The target was an FHA domain-containing protein from a Planctomycetaceae bacterium.

Target sequence: MIAKLVPQSREDLPTEFVLEKLPMTLGRCESATICLNDRWVSRLHCEIDLIDGSLIVRDLGSKHGTILNGTHTKQAQLMPGDRLSVGMVTFEVVLTGSAGNANDDSQELRKRHPR

Starting binder sequence: SQRDLNRIIKLDMEIGDTLDREARTGEQRRTIEEISDRQFALGKKAKAFLETGRGRGEIERDAEALARAMLAASPLVAGYVDRVRAAFEALLAN

Folding the sequences together gives this model.
Amino acid sequence: MIAKLVPQSREDLPTEFVLEKLPMTLGRCESATICLNDRWVSRLHCEIDLIDGSLIVRDLGSKHGTILNGTHTKQAQLMPGDRLSVGMVTFEVVLTGSAGNANDDSQELRKRHPR
Amino acid sequence: SQRDLNRIIKLDMEIGDTLDREARTGEQRRTIEEISDRQFALGKKAKAFLETGRGRGEIERDAEALARAMLAASPLVAGYVDRVRAAFEALLAN
Repeated sequence: MIAKLVPQSREDLPTEFVLEKLPMTLGRCESATICLNDRWVSRLHCEIDLIDGSLIVRDLGSKHGTILNGTHTKQAQLMPGDRLSVGMVTFEVVLTGSAGNANDDSQELRKRHPR
Repeated sequence: SQRDLNRIIKLDMEIGDTLDREARTGEQRRTIEEISDRQFALGKKAKAFLETGRGRGEIERDAEALARAMLAASPLVAGYVDRVRAAFEALLAN
């Protein structure tokens, strides 16, 4: 499985961010793993982690919130096709299968939020 | 169009960066934060307008009020503010 965040309609950002060394933080500050030049992104805004094979996003106390499919979320599993908004940046969550573990697409692993 | 909204976002960031560089007091920083919050809220309204065509009058009023607040915070952003006004006019012309 290869997981990616694909920015929507933002030519000033890379075409995709590969989620390979998790956990990764999204934030405005240089110490964030994905540093977003967007004034409405908090310094450390949210974190994406791989927990038991599931991608989990967790808001880190951001000012404007972490928005998943139009809804504020404190913590949630990311699914293929989800729209994640951080500041004024919206990402599409993309999962592509890889050999060995690819069958998860046909049988979604449902994990509750950690804790 | 979405292109016009992207220009507004970029210009709003330039305005915020300019105001941040000039700020010397906590009060000035609080004013900049209020402007930033209003920029975000207005951007969301503009995005909704692109999807629904609704809210033109509210956006026009909010954009002008915000432009005046930004100019009151610093004359150095005047050029950026003029371009933001033009971008909102283009966005709403659809």

All structures and binding effects described here were predicted by computation, and none was measured experimentally.

## Variant 1: positions 33 and 40

Substituting E to G at position 33 and F to Q at position 40 sharply lowered predicted affinity relative to the starting binder, the initial baseline. In the binder's second helix, E33 had formed a salt bridge with target K63, while F40 had nestled against target W40, H64, G87 and M88. The variant could not be placed reliably on the target. Loss of the charge, the aromatic ring or both may have been responsible.

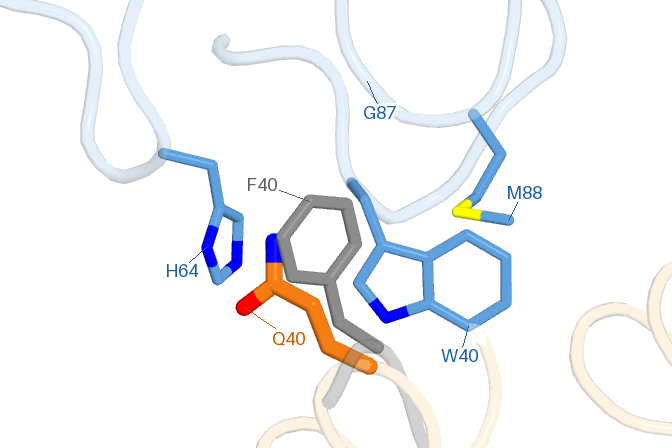
F to Q at position 40, overlaid on the earlier design's pose near target W40, H64, G87 and M88, with the old side chain gray, the new one orange and target residues blue. Only one of the repeated predictions is pictured each time, with dashes for its possible hydrogen bonds; the text goes by what most predictions agree on, which may be fewer bonds.

## Variant 2: position 39

The binder with Q to I at position 39 was predicted to underperform the baseline by a wide margin. Binder Q39, in helix 2, had rested against target W40, and no dependable binding geometry emerged without it. The branched isoleucine may have fitted beside the indole ring less well than the flexible, polar glutamine.

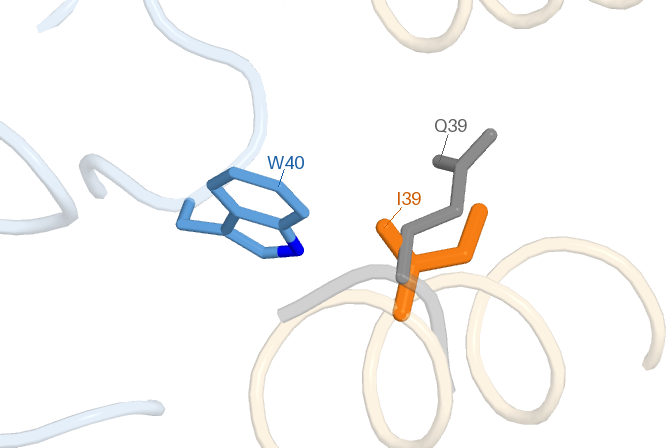
Q to I at position 39, shown with target W40.

## Variant 3: position 12

Modeling suggested that, upon substitution of D to F at position 12, the binder gained substantial affinity. Both side chains lay against target W40 from helix 1. A phenyl ring probably offered the tryptophan a broader nonpolar surface and avoided the cost of partly burying a carboxylate. This variant became the baseline.

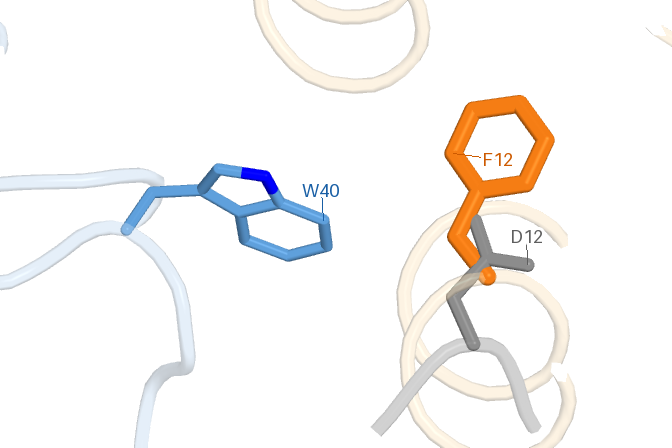
D to F at position 12, shown with target W40.

## Variant 4: positions 33 and 37

With E to L at position 33 and D to W at position 37, predicted binding deteriorated severely. Both acidic residues had paired with target K63, and the variant had no well-defined bound arrangement. Hydrophobic side chains plausibly suited this lysine poorly, although the two effects could not be separated.

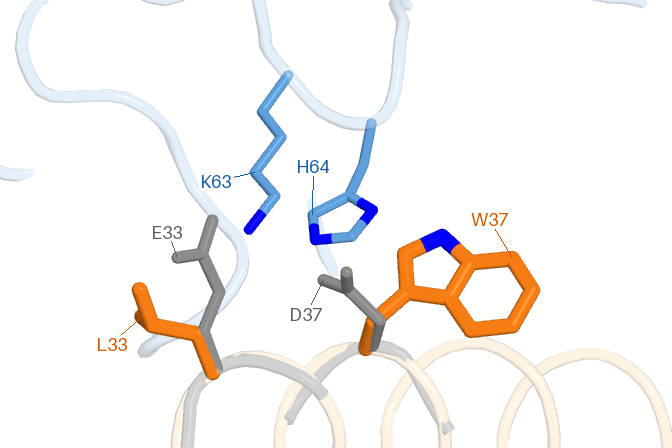
D to W at position 37 and E to L at position 33, overlaid on the earlier design's pose near target K63 and H64.

## Variant 5: position 33

Carrying E to D at position 33, the binder was predicted to bind about as well as the baseline. The shorter aspartate kept the negative charge but lost the salt bridge to target K63 and made no consistent target contact. That bridge therefore appeared dispensable, at least while the position stayed acidic. The baseline retained E33.

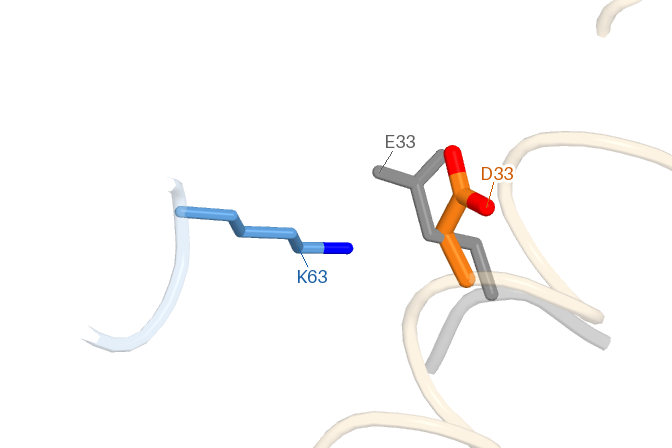
E to D at position 33, shown with target K63.

## Variant 6: position 37

Substituting D to H at position 37 lowered computed affinity. The aspartate's salt bridge with target K63 gave way to a glancing contact with target K63 and H64. A mostly neutral histidine presumably could not replace the charge pairing, which seemed more important here than at position 33.

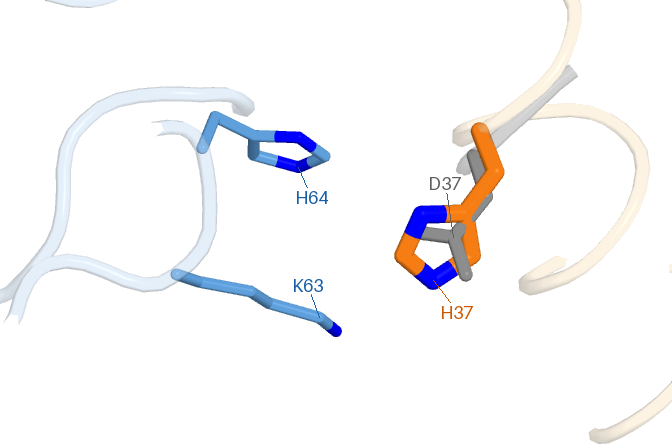
D to H at position 37, shown with target K63 and H64.

## Variant 7: position 12

The binder with F to I at position 12 fell short of the baseline in predicted binding. Isoleucine still met target W40, and binder K47 newly leaned against target M88. Hydrophobicity alone thus seemed insufficient, with a flat ring probably covering the tryptophan better than a branched chain.

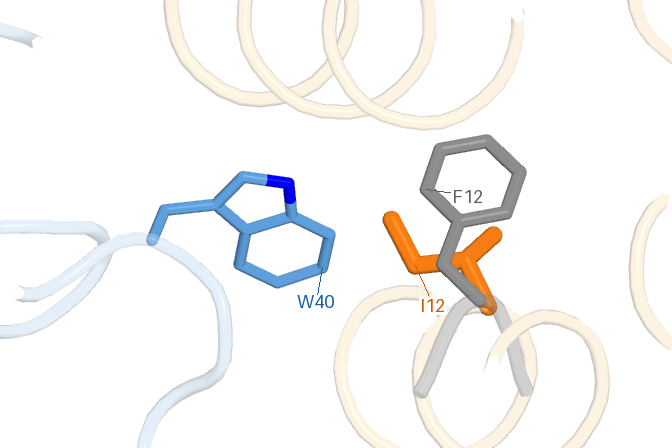
F to I at position 12, shown with target W40.

## Variant 8: position 47

Modeling indicated that the binder roughly retained its affinity after substitution of K to G at position 47. This helix 2 lysine had hydrogen-bonded to target S85 and T90, whereas glycine made no lasting contact. Those bonds likely added little, as is common for polar contacts that compete with water. The substitution was not carried forward.

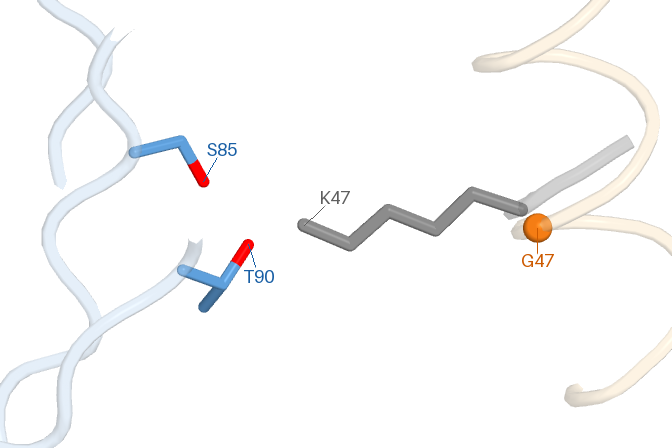
K to G at position 47, shown with target S85 and T90.

## Variant 9: positions 13 and 36

With M to Q at position 13 and S to D at position 36, predicted binding improved. In helix 1, Q13 preserved the methionine's contacts with target R39 and W40 and added a hydrogen bond to the R39 backbone. In helix 2, D36 gave up the serine's side-chain hydrogen bond to target W40, kept the backbone one, and formed a salt bridge with target R39. Binder G16 also regained a backbone hydrogen bond to target R39 seen in the starting design.

Fuller polar engagement of the arginine was a plausible cause, but neither substitution could be credited individually. Both entered the baseline.

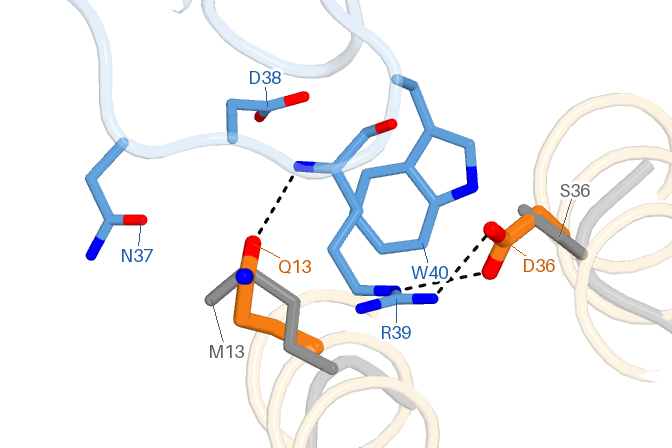
M to Q at position 13 and S to D at position 36, shown with target N37, D38, R39 and W40.

## Variant 10: position 13

Carrying Q to P at position 13, the binder was expected to bind more weakly than the baseline. Proline touched target W40 but no longer engaged target R39, and the bond from binder G16 to that arginine disappeared. A hydrogen bond appeared between binder K44 and target H72. Proline lacks the glutamine's hydrogen-bonding groups and may also have distorted helix 1.

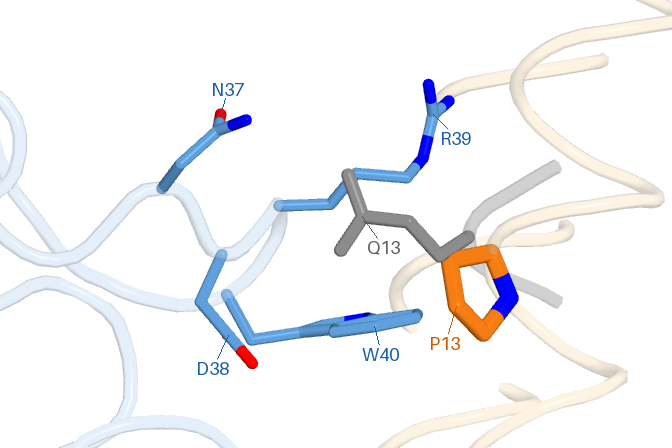
Q to P at position 13, shown with target N37, D38, R39 and W40.

## Variant 11: position 36

Substituting D to I at position 36 greatly reduced predicted affinity. Isoleucine sat against target R39 and W40 and kept the backbone hydrogen bond to W40, but the salt bridge with R39 was gone. The site seemed to favor a small polar or acidic residue over nonpolar bulk. Because the comparison was not with serine, it did not show how much D36 had contributed in variant 9.

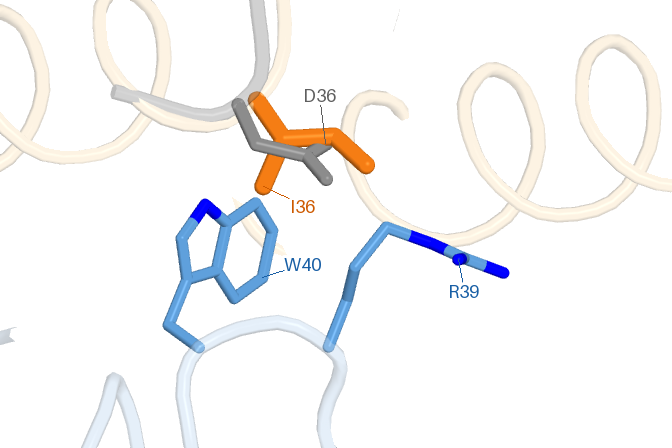
D to I at position 36, shown with target R39 and W40.

## Variant 12: position 32

The binder with I to G at position 32 trailed the baseline in computed affinity. The isoleucine had only grazed target R39, and glycine made no persistent contact. Elsewhere, binder Q2 met target S9, and binder K47 hydrogen-bonded to the backbone of target M88. These contacts did not readily explain the decline, which may have reflected glycine destabilizing helix 2.

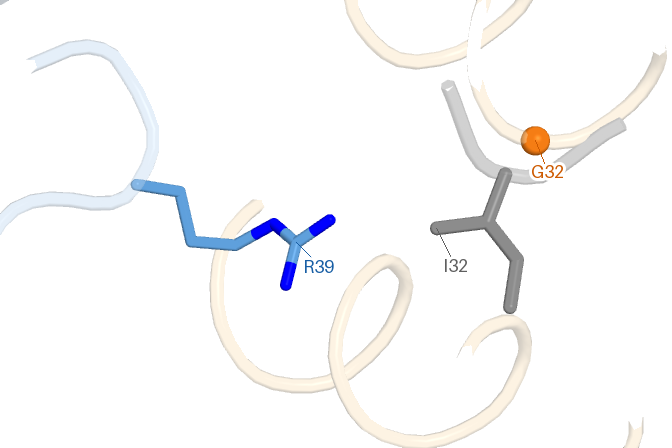
I to G at position 32, shown with target R39.

## Variant 13: position 6

In the model, the binder gained affinity upon substitution of N to F at position 6. This helix 1 residue traded a hydrogen bond to target S9 for close contact with target R10 and D12. Binder K10 also formed a salt bridge with target D12, while approaching the like-charged target R10. The ring's broader contact with this loop, perhaps aided by the new ion pair, may have outweighed the lost bond and any repulsion. This variant became the baseline.

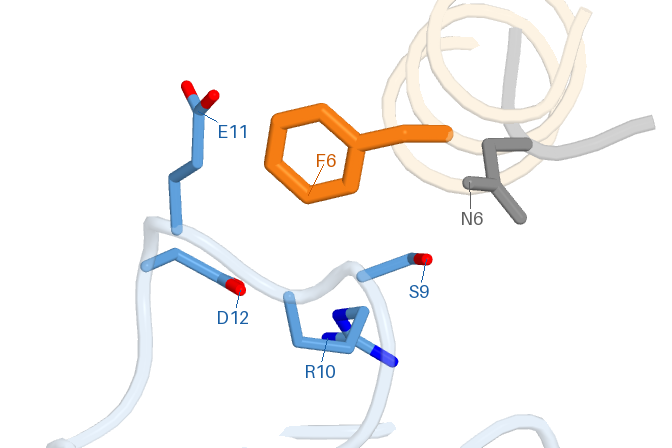
N to F at position 6, shown with target S9, R10, E11 and D12.

## Variant 14: position 12

With F to V at position 12, predicted binding weakened. Valine remained in contact with target W40 but presumably covered less of it. Like the isoleucine result, this pointed to a preference for an aromatic side chain.

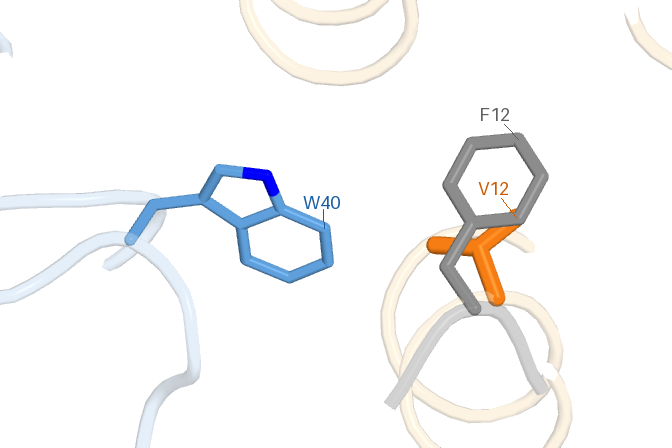
F to V at position 12, shown with target W40.

## Variant 15: position 40

Carrying F to Y at position 40, the binder was essentially indistinguishable from the baseline in predicted strength. Tyrosine occupied the same site among target W40, H64, G87 and M88. The shared ring apparently sufficed, and the hydroxyl brought no evident benefit or penalty. The baseline kept F40.

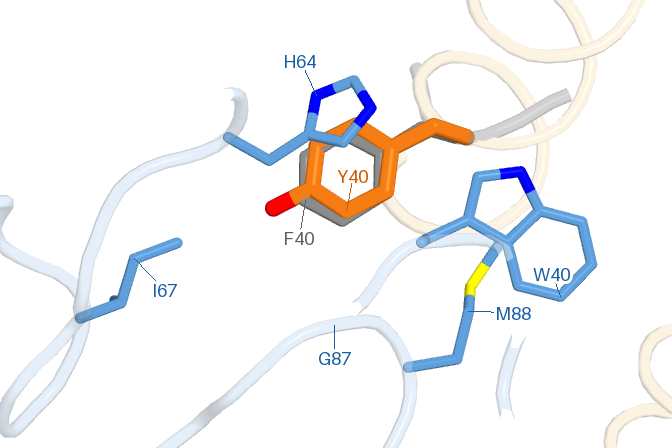
F to Y at position 40, shown with target W40, H64, I67, G87 and M88.

## Variant 16: positions 12 and 33

Substituting F to V at position 12 and E to Q at position 33 lowered predicted affinity steeply. Valine again lay against target W40, Q33 only brushed target K63, as E33 did in this baseline, and binder Q13 gained a hydrogen bond to the backbone of target N37. The drop exceeded that for valine alone, suggesting an added cost from Q33. Direct contacts did not account for this, although longer-range attraction to target K63 may have been lost.

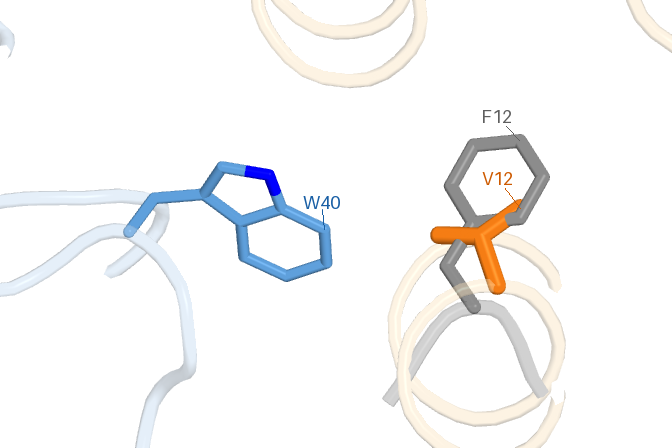
F to V at position 12, shown with target W40.

## Final design and target preferences

Variant 13 was the best design overall, with a confidently modeled interface and far stronger predicted binding than the starting binder. It combined N to F at position 6, D to F at position 12, M to Q at position 13 and S to D at position 36.

Final binder sequence: SQRDLFRIIKLFQEIGDTLDREARTGEQRRTIEEIDDRQFALGKKAKAFLETGRGRGEIERDAEALARAMLAASPLVAGYVDRVRAAFEALLAN

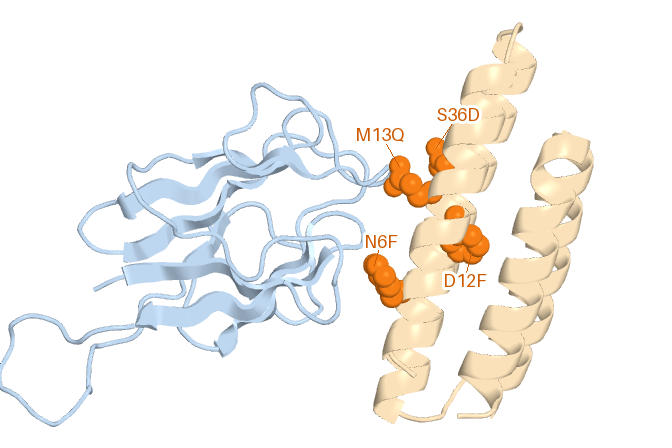
The final complex, with the target pale blue, the binder pale orange and side chains that differ from the start shown as orange spheres.

The predictions favored a binder that surrounded target W40 with phenylalanine at position 12, glutamine at 39 and phenylalanine or tyrosine at 40. Phenylalanine was also preferred at binder position 6, beside target R10 and D12. Target R39 was best served by polar and acidic partners: binder Q13 and D36, together with D17, D20 and the G16 backbone, which were never varied. Near target K63, aspartate was favored at binder position 37, and either acid was acceptable at 33. The side chain at binder position 47 appeared to matter little.

The predictions argued against branched aliphatic residues at binder positions 12, 36 and 39, proline at 13, glycine at 32, and removal of the negative charges facing target K63.